The target is a YbjN domain-containing protein from Sphingomonas parva: MIFATALFAWLTLAGTPDAREEAIRSTQGDVEGYAYDTNVGLRRNGVTWGIVDAVGAGRCRTKFLLEEDHAVTVDWSAVTGVRGVKYEVELLARKPADTVAFELDLEDQARNFGEVFAYLVDACRG

The starting design is a 68-residue minibinder: MDIFEKVEEFFEKHPETSERVDEWKDRMVRILAKLEAEDDEEEAEDIAMTASFILAKLKYLVKKEEEA

The predicted pose of the binder on its target:
Amino acid sequence: MIFATALFAWLTLAGTPDAREEAIRSTQGDVEGYAYDTNVGLRRNGVTWGIVDAVGAGRCRTKFLLEEDHAVTVDWSAVTGVRGVKYEVELLARKPADTVAFELDLEDQARNFGEVFAYLVDACRG
Amino acid sequence: MDIFEKVEEFFEKHPETSERVDEWKDRMVRILAKLEAEDDEEEAEDIAMTASFILAKLKYLVKKEEEA
Repeated sequence: MIFATALFAWLTLAGTPDAREEAIRSTQGDVEGYAYDTNVGLRRNGVTWGIVDAVGAGRCRTKFLLEEDHAVTVDWSAVTGVRGVKYEVELLARKPADTVAFELDLEDQARNFGEVFAYLVDACRG
Repeated sequence: MDIFEKVEEFFEKHPETSERVDEWKDRMVRILAKLEAEDDEEEAEDIAMTASFILAKLKYLVKKEEEA
């Protein structure tokens, strides 16, 4: 009884590491690090704010801290597309007014953000 | 107060800062040099906006390190 119960519980734990969930958590961490280490702006409704940091706001949610104590939370599972052009990465939404754009100083920074965002959006939808 | 005056005030108030903050101070010095050299008014406005974001980051980093 005790041995079989412990073995079943052990096999359940050992057999179920969710690689996707670990990848989501790790990638959210990368987004947080990039936002902290990079000069990046966030544009919403025609207004651009400097990003000063980012923190996790739960599974598939990132809270971007902006200048003047403003904040924007992105729910990666609600993003309908990621579009990169030159120095910008747009996170598309069902309502166009909910679209946000990230503005970077360098094209390779925008490409890197776009790749990380696209991975996270794809992983969070599934 | 213009961005040069704001940055000067910040540097005077925080003369001794961590290595992390010093990296961002160096970025600020380079951006301000670029701003002074820019003749195109529209580009200068974009550079000034970049400088304002760096200043916001500097203020955030100092506050965060003081709270740690």

All structures here are computed, and every binding outcome is predicted rather than measured.

The binder meets the site with its second and third helices. From helix 2, R20, W24 and R27 contact the target's Y36 to N39 stretch. From helix 3, F53 lies on target strands around G41 and G50, K57 hydrogen-bonds to target backbone, and Y60 and K64 engage target D53. Each mutant is compared with the parent sequence, the best binder so far.

## Mutant 1

Q: What is the effect of R20->I on affinity for the target?

A: Predicted affinity falls sharply. Binder R20 rests against target Y36 and forms a salt bridge with target D37; with isoleucine, no reliable pose emerges. A purely hydrophobic side chain probably suits this polar spot poorly. The edit is dropped.

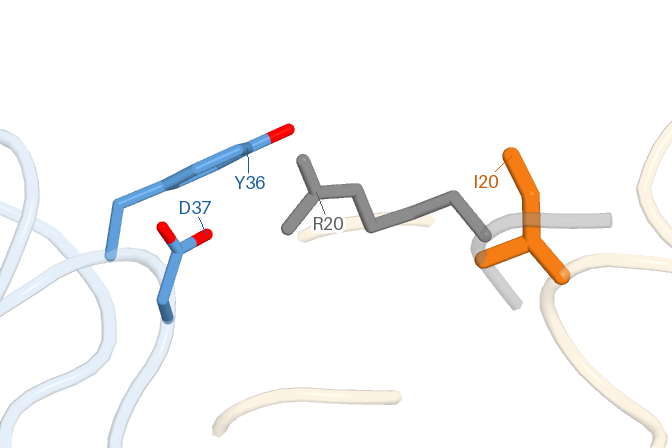
R20->I overlaid on the parent pose, with the old side chain gray, the new one orange, and target Y36 and D37 blue. Dashes in these pictures mark polar contacts in a single prediction; the text follows the consensus of the predictions, so the two can differ.

## Mutant 2

Q: Does W24->Y/K57->L improve complementarity at the interface?

A: No, predicted binding worsens greatly. Binder W24 covers target D37, T38 and N39, while binder K57 hydrogen-bonds to the backbone of target A35, Y36 and V52. Leucine cannot make those bonds, which may explain why the mutant docks uncertainly, though either edit could contribute. Neither is kept.

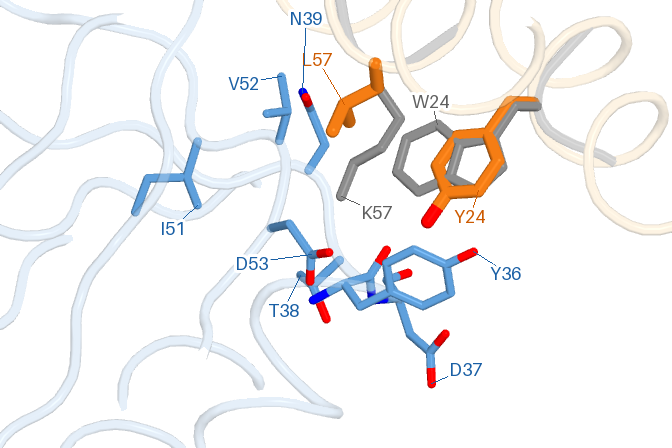
W24->Y/K57->L overlaid on the parent pose, near target Y36 to N39 and V52.

## Mutant 3

Q: If the parent sequence acquires F53->E/K64->E, which way does binding move?

A: Steeply downward, the prediction says, with no dependable pose. One glutamate replaces a ring lying on target G41, T48, W49 and G50; the other replaces the salt-bridge partner of target D53. Burying a charge and repelling the aspartate are both plausible costs. The parent sequence stands.

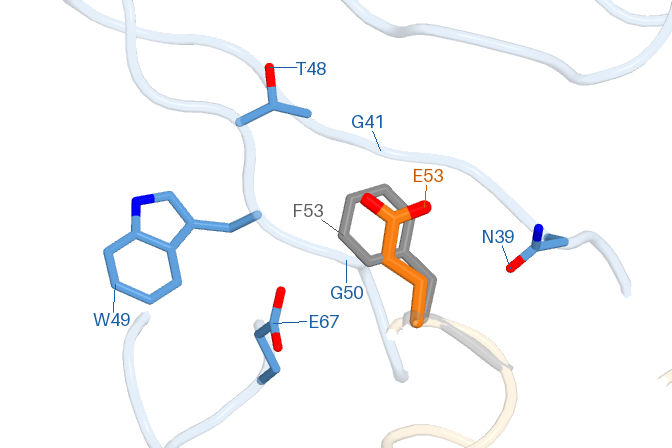
F53->E overlaid on the parent pose, near target G41, T48, W49 and G50.

## Mutant 4

Q: True or false: F53->L/K57->R strengthens binding.

A: False; predicted binding gets much weaker, and the binder's placement is uncertain. Leucine stays hydrophobic and arginine stays positive, so shape probably matters at one or both positions. Both edits are discarded.

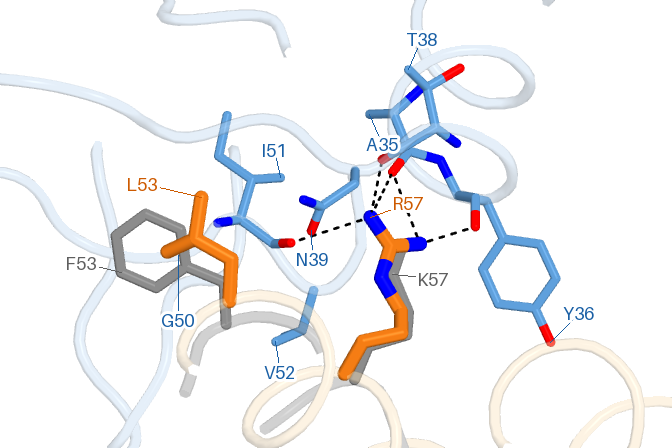
F53->L/K57->R with target A35, Y36, G50 and V52.

## Mutant 5

Q: True or false: H14->Y/F53->W changes binding very little.

A: False; predicted binding improves. Binder W53 keeps target G41, T48 and G50, gives up W49, and adds N39 and V40. Binder T50 also gains a backbone hydrogen bond to target N39. Binder loop position 14 makes no lasting contact either way, so the larger ring is the likelier cause, though it is not tested alone. Both edits carry forward.

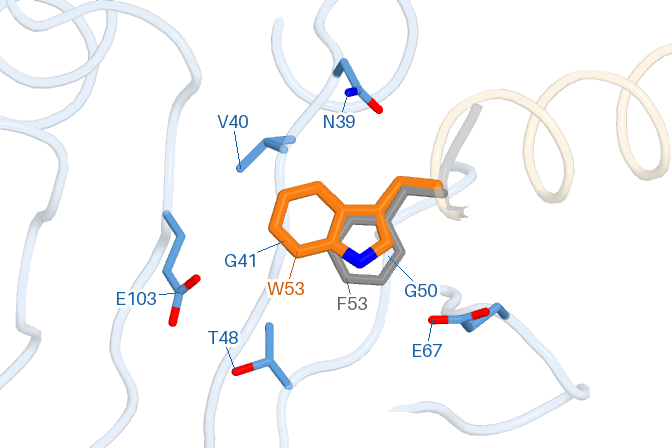
F53->W with target N39, V40, G41, T48 and G50.

## Mutant 6

Q: Following R20->W/R27->S, how does the binder compare with the parent sequence?

A: It is predicted to bind far worse, without a trustworthy pose. Both arginines hold target D37, one through a salt bridge and the other through its backbone. Losing them together, or fitting in tryptophan's bulk, may be too costly. Neither edit stays.

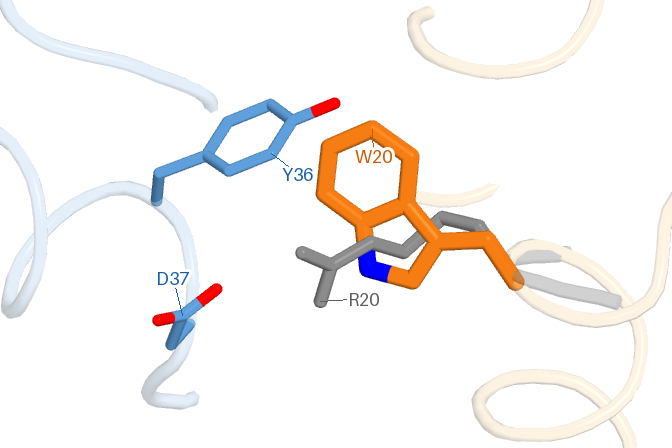
R20->W overlaid on the parent pose, beside target Y36 and D37.

## Mutant 7

Q: What does W53->Y/L61->Y do to affinity?

A: Computed affinity drops greatly. Binder Y53 touches target G41, W49 and G50 but loses N39, V40 and T48. Binder Y61 and K57 gain hydrogen bonds to the backbone of target Y36 and I51, respectively. These apparently cannot offset the smaller footprint at binder position 53, or perhaps the added bulk at 61. The pair is dropped.

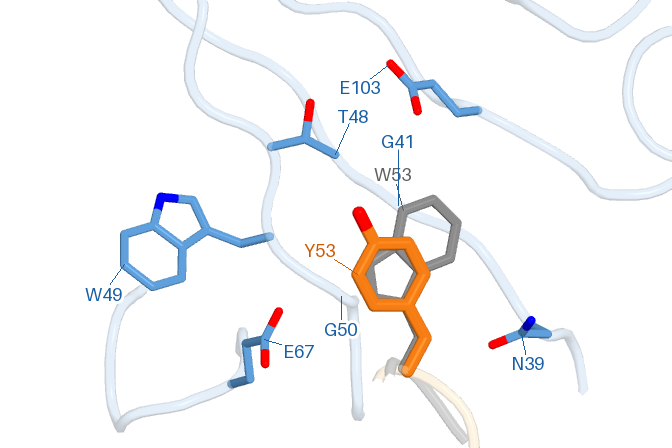
W53->Y with target N39, G41, T48, W49 and G50.

## Mutant 8

Q: Does V7->A/K63->R improve complementarity with the target?

A: Yes, modelled binding improves. On helix 3, binder K63 has no consistent partner, whereas R63 forms a salt bridge with target D69, plausibly through its longer reach. Binder position 7, in helix 1, has no stable target contact before or after, though an indirect contribution is possible. Both edits are kept.

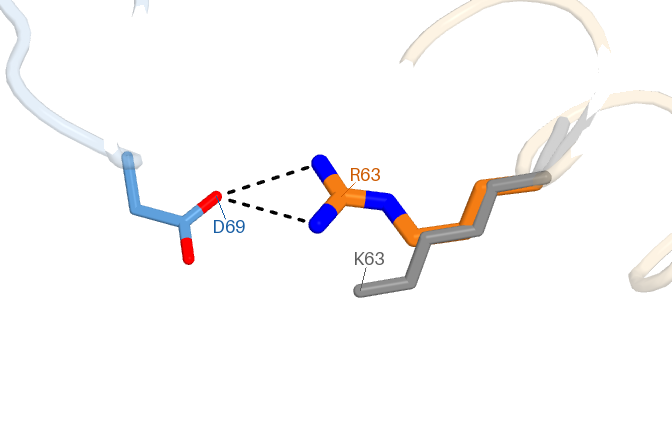
K63->R with target D69.

## Mutant 9

Q: Suppose the parent sequence acquires W24->F/A56->S. Where does binding go?

A: Far downward, by prediction. Binder F24 retains target D37 but loses T38 and N39, while binder S56 hydrogen-bonds to target E67, where alanine simply packs. Binder T50 and W53 also lose target N39, and binder Y60 loses target L65. The smaller ring may loosen the surrounding interface. Neither edit is retained.

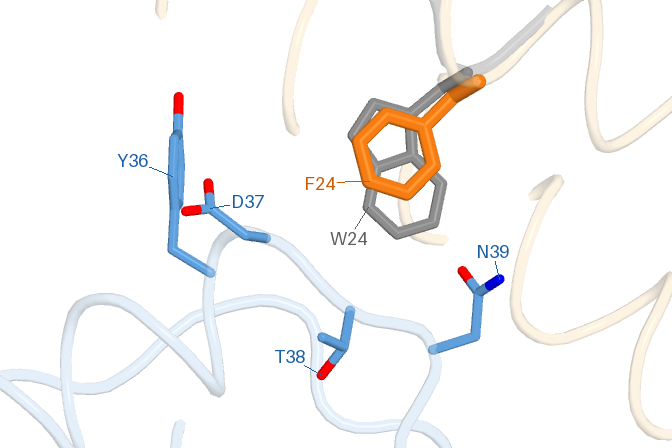
W24->F with target Y36, D37, T38 and N39.

## Mutant 10

Q: True or false: K57->Y strengthens binding.

A: False; predicted binding is far weaker, and no convincing complex forms. This edit isolates binder K57. Its slender chain and terminal amine probably reach target backbone carbonyls in a way a rigid ring cannot. Lysine stays.

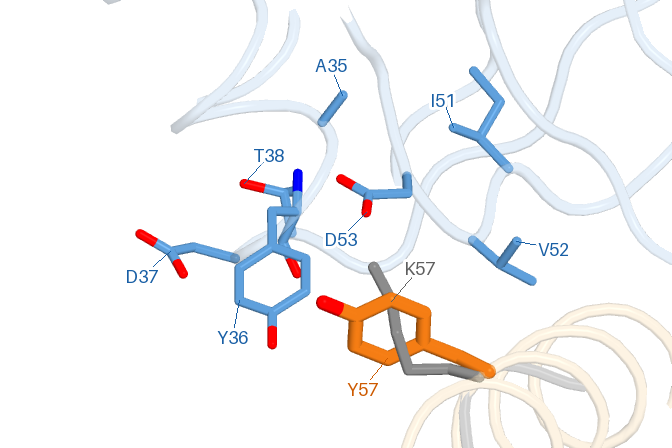
K57->Y overlaid on the parent pose, near target A35, Y36 and V52.

## Mutant 11

Q: True or false: I54->R/L61->A makes little difference to binding.

A: False; computed binding deteriorates badly. Binder R54 still lies against target N39, but binder A61 only grazes target Y36. Binder W24 leaves target D37, T38 and N39 for Y36, which binder Y60 now also touches, and binder K57 gains a bond to the target's T38 backbone. Removing leucine may open a gap that draws neighbours out of place. Both edits are dropped.

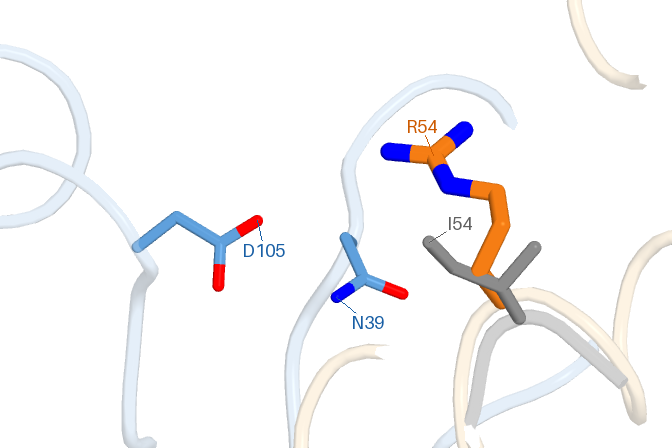
I54->R with target N39 and D105.

## Mutant 12

Q: After T50->S, how does binding compare with that of the parent sequence?

A: It is predicted to be better. Binder S50, on helix 3, keeps the backbone hydrogen bond to target N39 and adds hydrogen bonds to target N39 and D105. Binder W53 also gains contact with target E103. Without threonine's methyl group, the hydroxyl presumably turns more freely toward these polar loop residues. The edit carries forward.

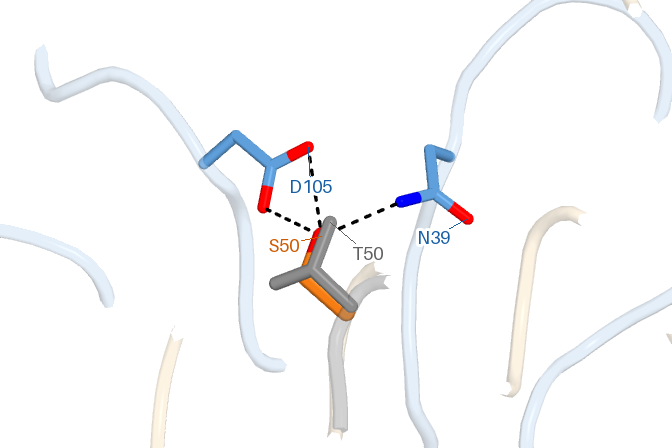
T50->S with target N39 and D105.

## Mutant 13

Q: How does W53->S/K57->M affect affinity?

A: Expected affinity plunges, and the pose is unresolved. Serine lacks tryptophan's broad face, and methionine resembles lysine in shape but has no amine to offer the target backbone. Either loss could explain the result. The parent sequence stands.

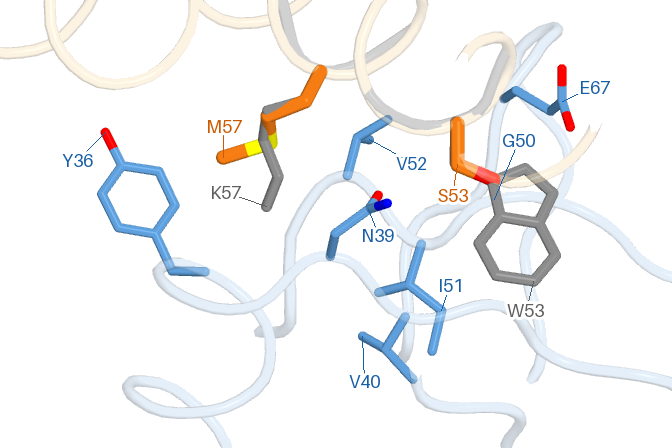
W53->S/K57->M overlaid on the parent pose, near target Y36, N39, G50 and V52.

## Mutant 14

Q: Does R20->Q/A56->S improve the fit to the target?

A: No, predicted binding is about the same. Binder Q20 loses the salt bridge to target D37 but stays against target Y36 and hydrogen-bonds to it. Binder S56 adds a hydrogen bond to target E67. The salt bridge thus seems replaceable by polar contacts, and serine's tolerance here points to W24->F as the problem in mutant 9. Neither edit is adopted.

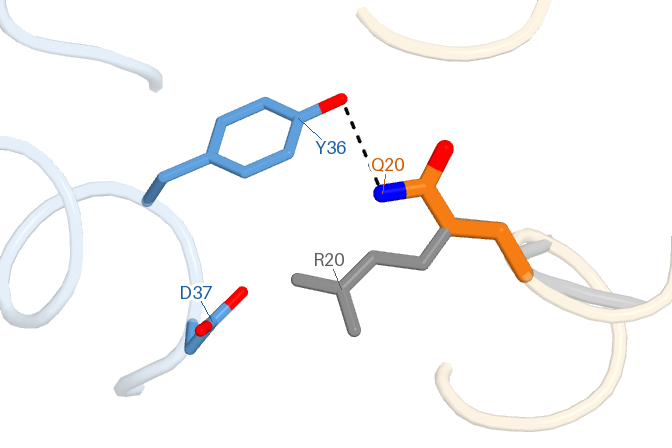
R20->Q with target Y36 and D37.

## Mutant 15

Q: If the parent sequence takes on R27->K, which way does binding move?

A: Probably nowhere; the prediction stays flat. Binder R27 hydrogen-bonds to the backbone of target D37, while lysine finds no regular partner, suggesting that this bond contributes little. Arginine remains.

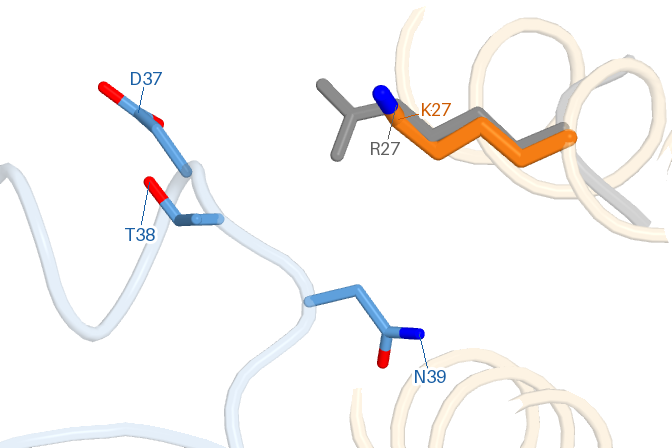
R27->K with target D37, T38 and N39.

## Mutant 16

Q: True or false: W53->H/I54->L strengthens binding.

A: False; modelled binding gets weaker. Binder H53 reaches only target W49 and G50. Binder L54 keeps contact with target N39 and adds a backbone hydrogen bond to it, apparently too little to make up for the smaller ring. The pair is dropped.

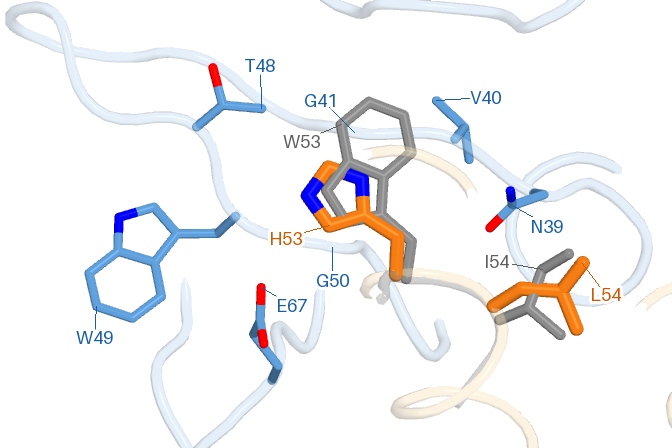
W53->H/I54->L with target N39, V40, G41, T48, W49 and G50.

## The resulting design

The best design is mutant 12, which carries V7->A/H14->Y/T50->S/F53->W/K63->R and is predicted to bind far better than the start: MDIFEKAEEFFEKYPETSERVDEWKDRMVRILAKLEAEDDEEEAEDIAMSASWILAKLKYLVRKEEEA

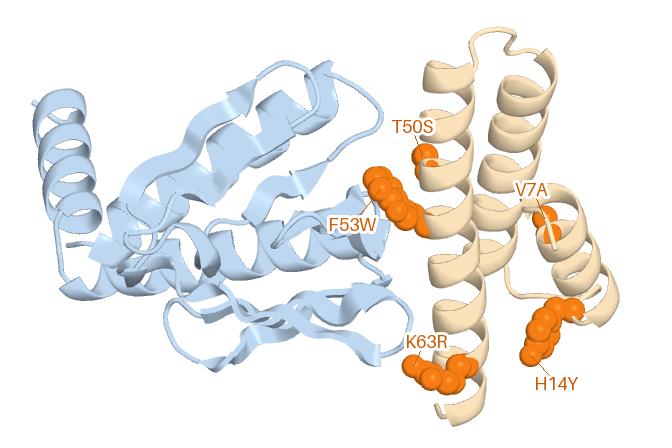
The final complex, with the target pale blue, the binder pale orange, and side chains that differ from the start as orange spheres.

What does this target want from a binder? The predictions favor tryptophan at binder position 53, spread over the strands around target G41 and G50, and another at binder position 24, against target D37 to N39. They also favor lysine at binder position 57 for bonding to target backbone; every mutant replacing it fares far worse.

Around this core, they favor a small hydroxyl at binder position 50 for target N39 and D105, and leucine at binder position 61 against target Y36. Binder R63 and K64 supply positive charges for target D69 and D53. Binder position 20 appears to need a long polar side chain, while 27 accepts lysine as well as arginine.

The predictions argue against isoleucine at binder position 20 and, on the evidence of paired edits, against smaller side chains at 24 or 53 and negative charge at 53 or 64.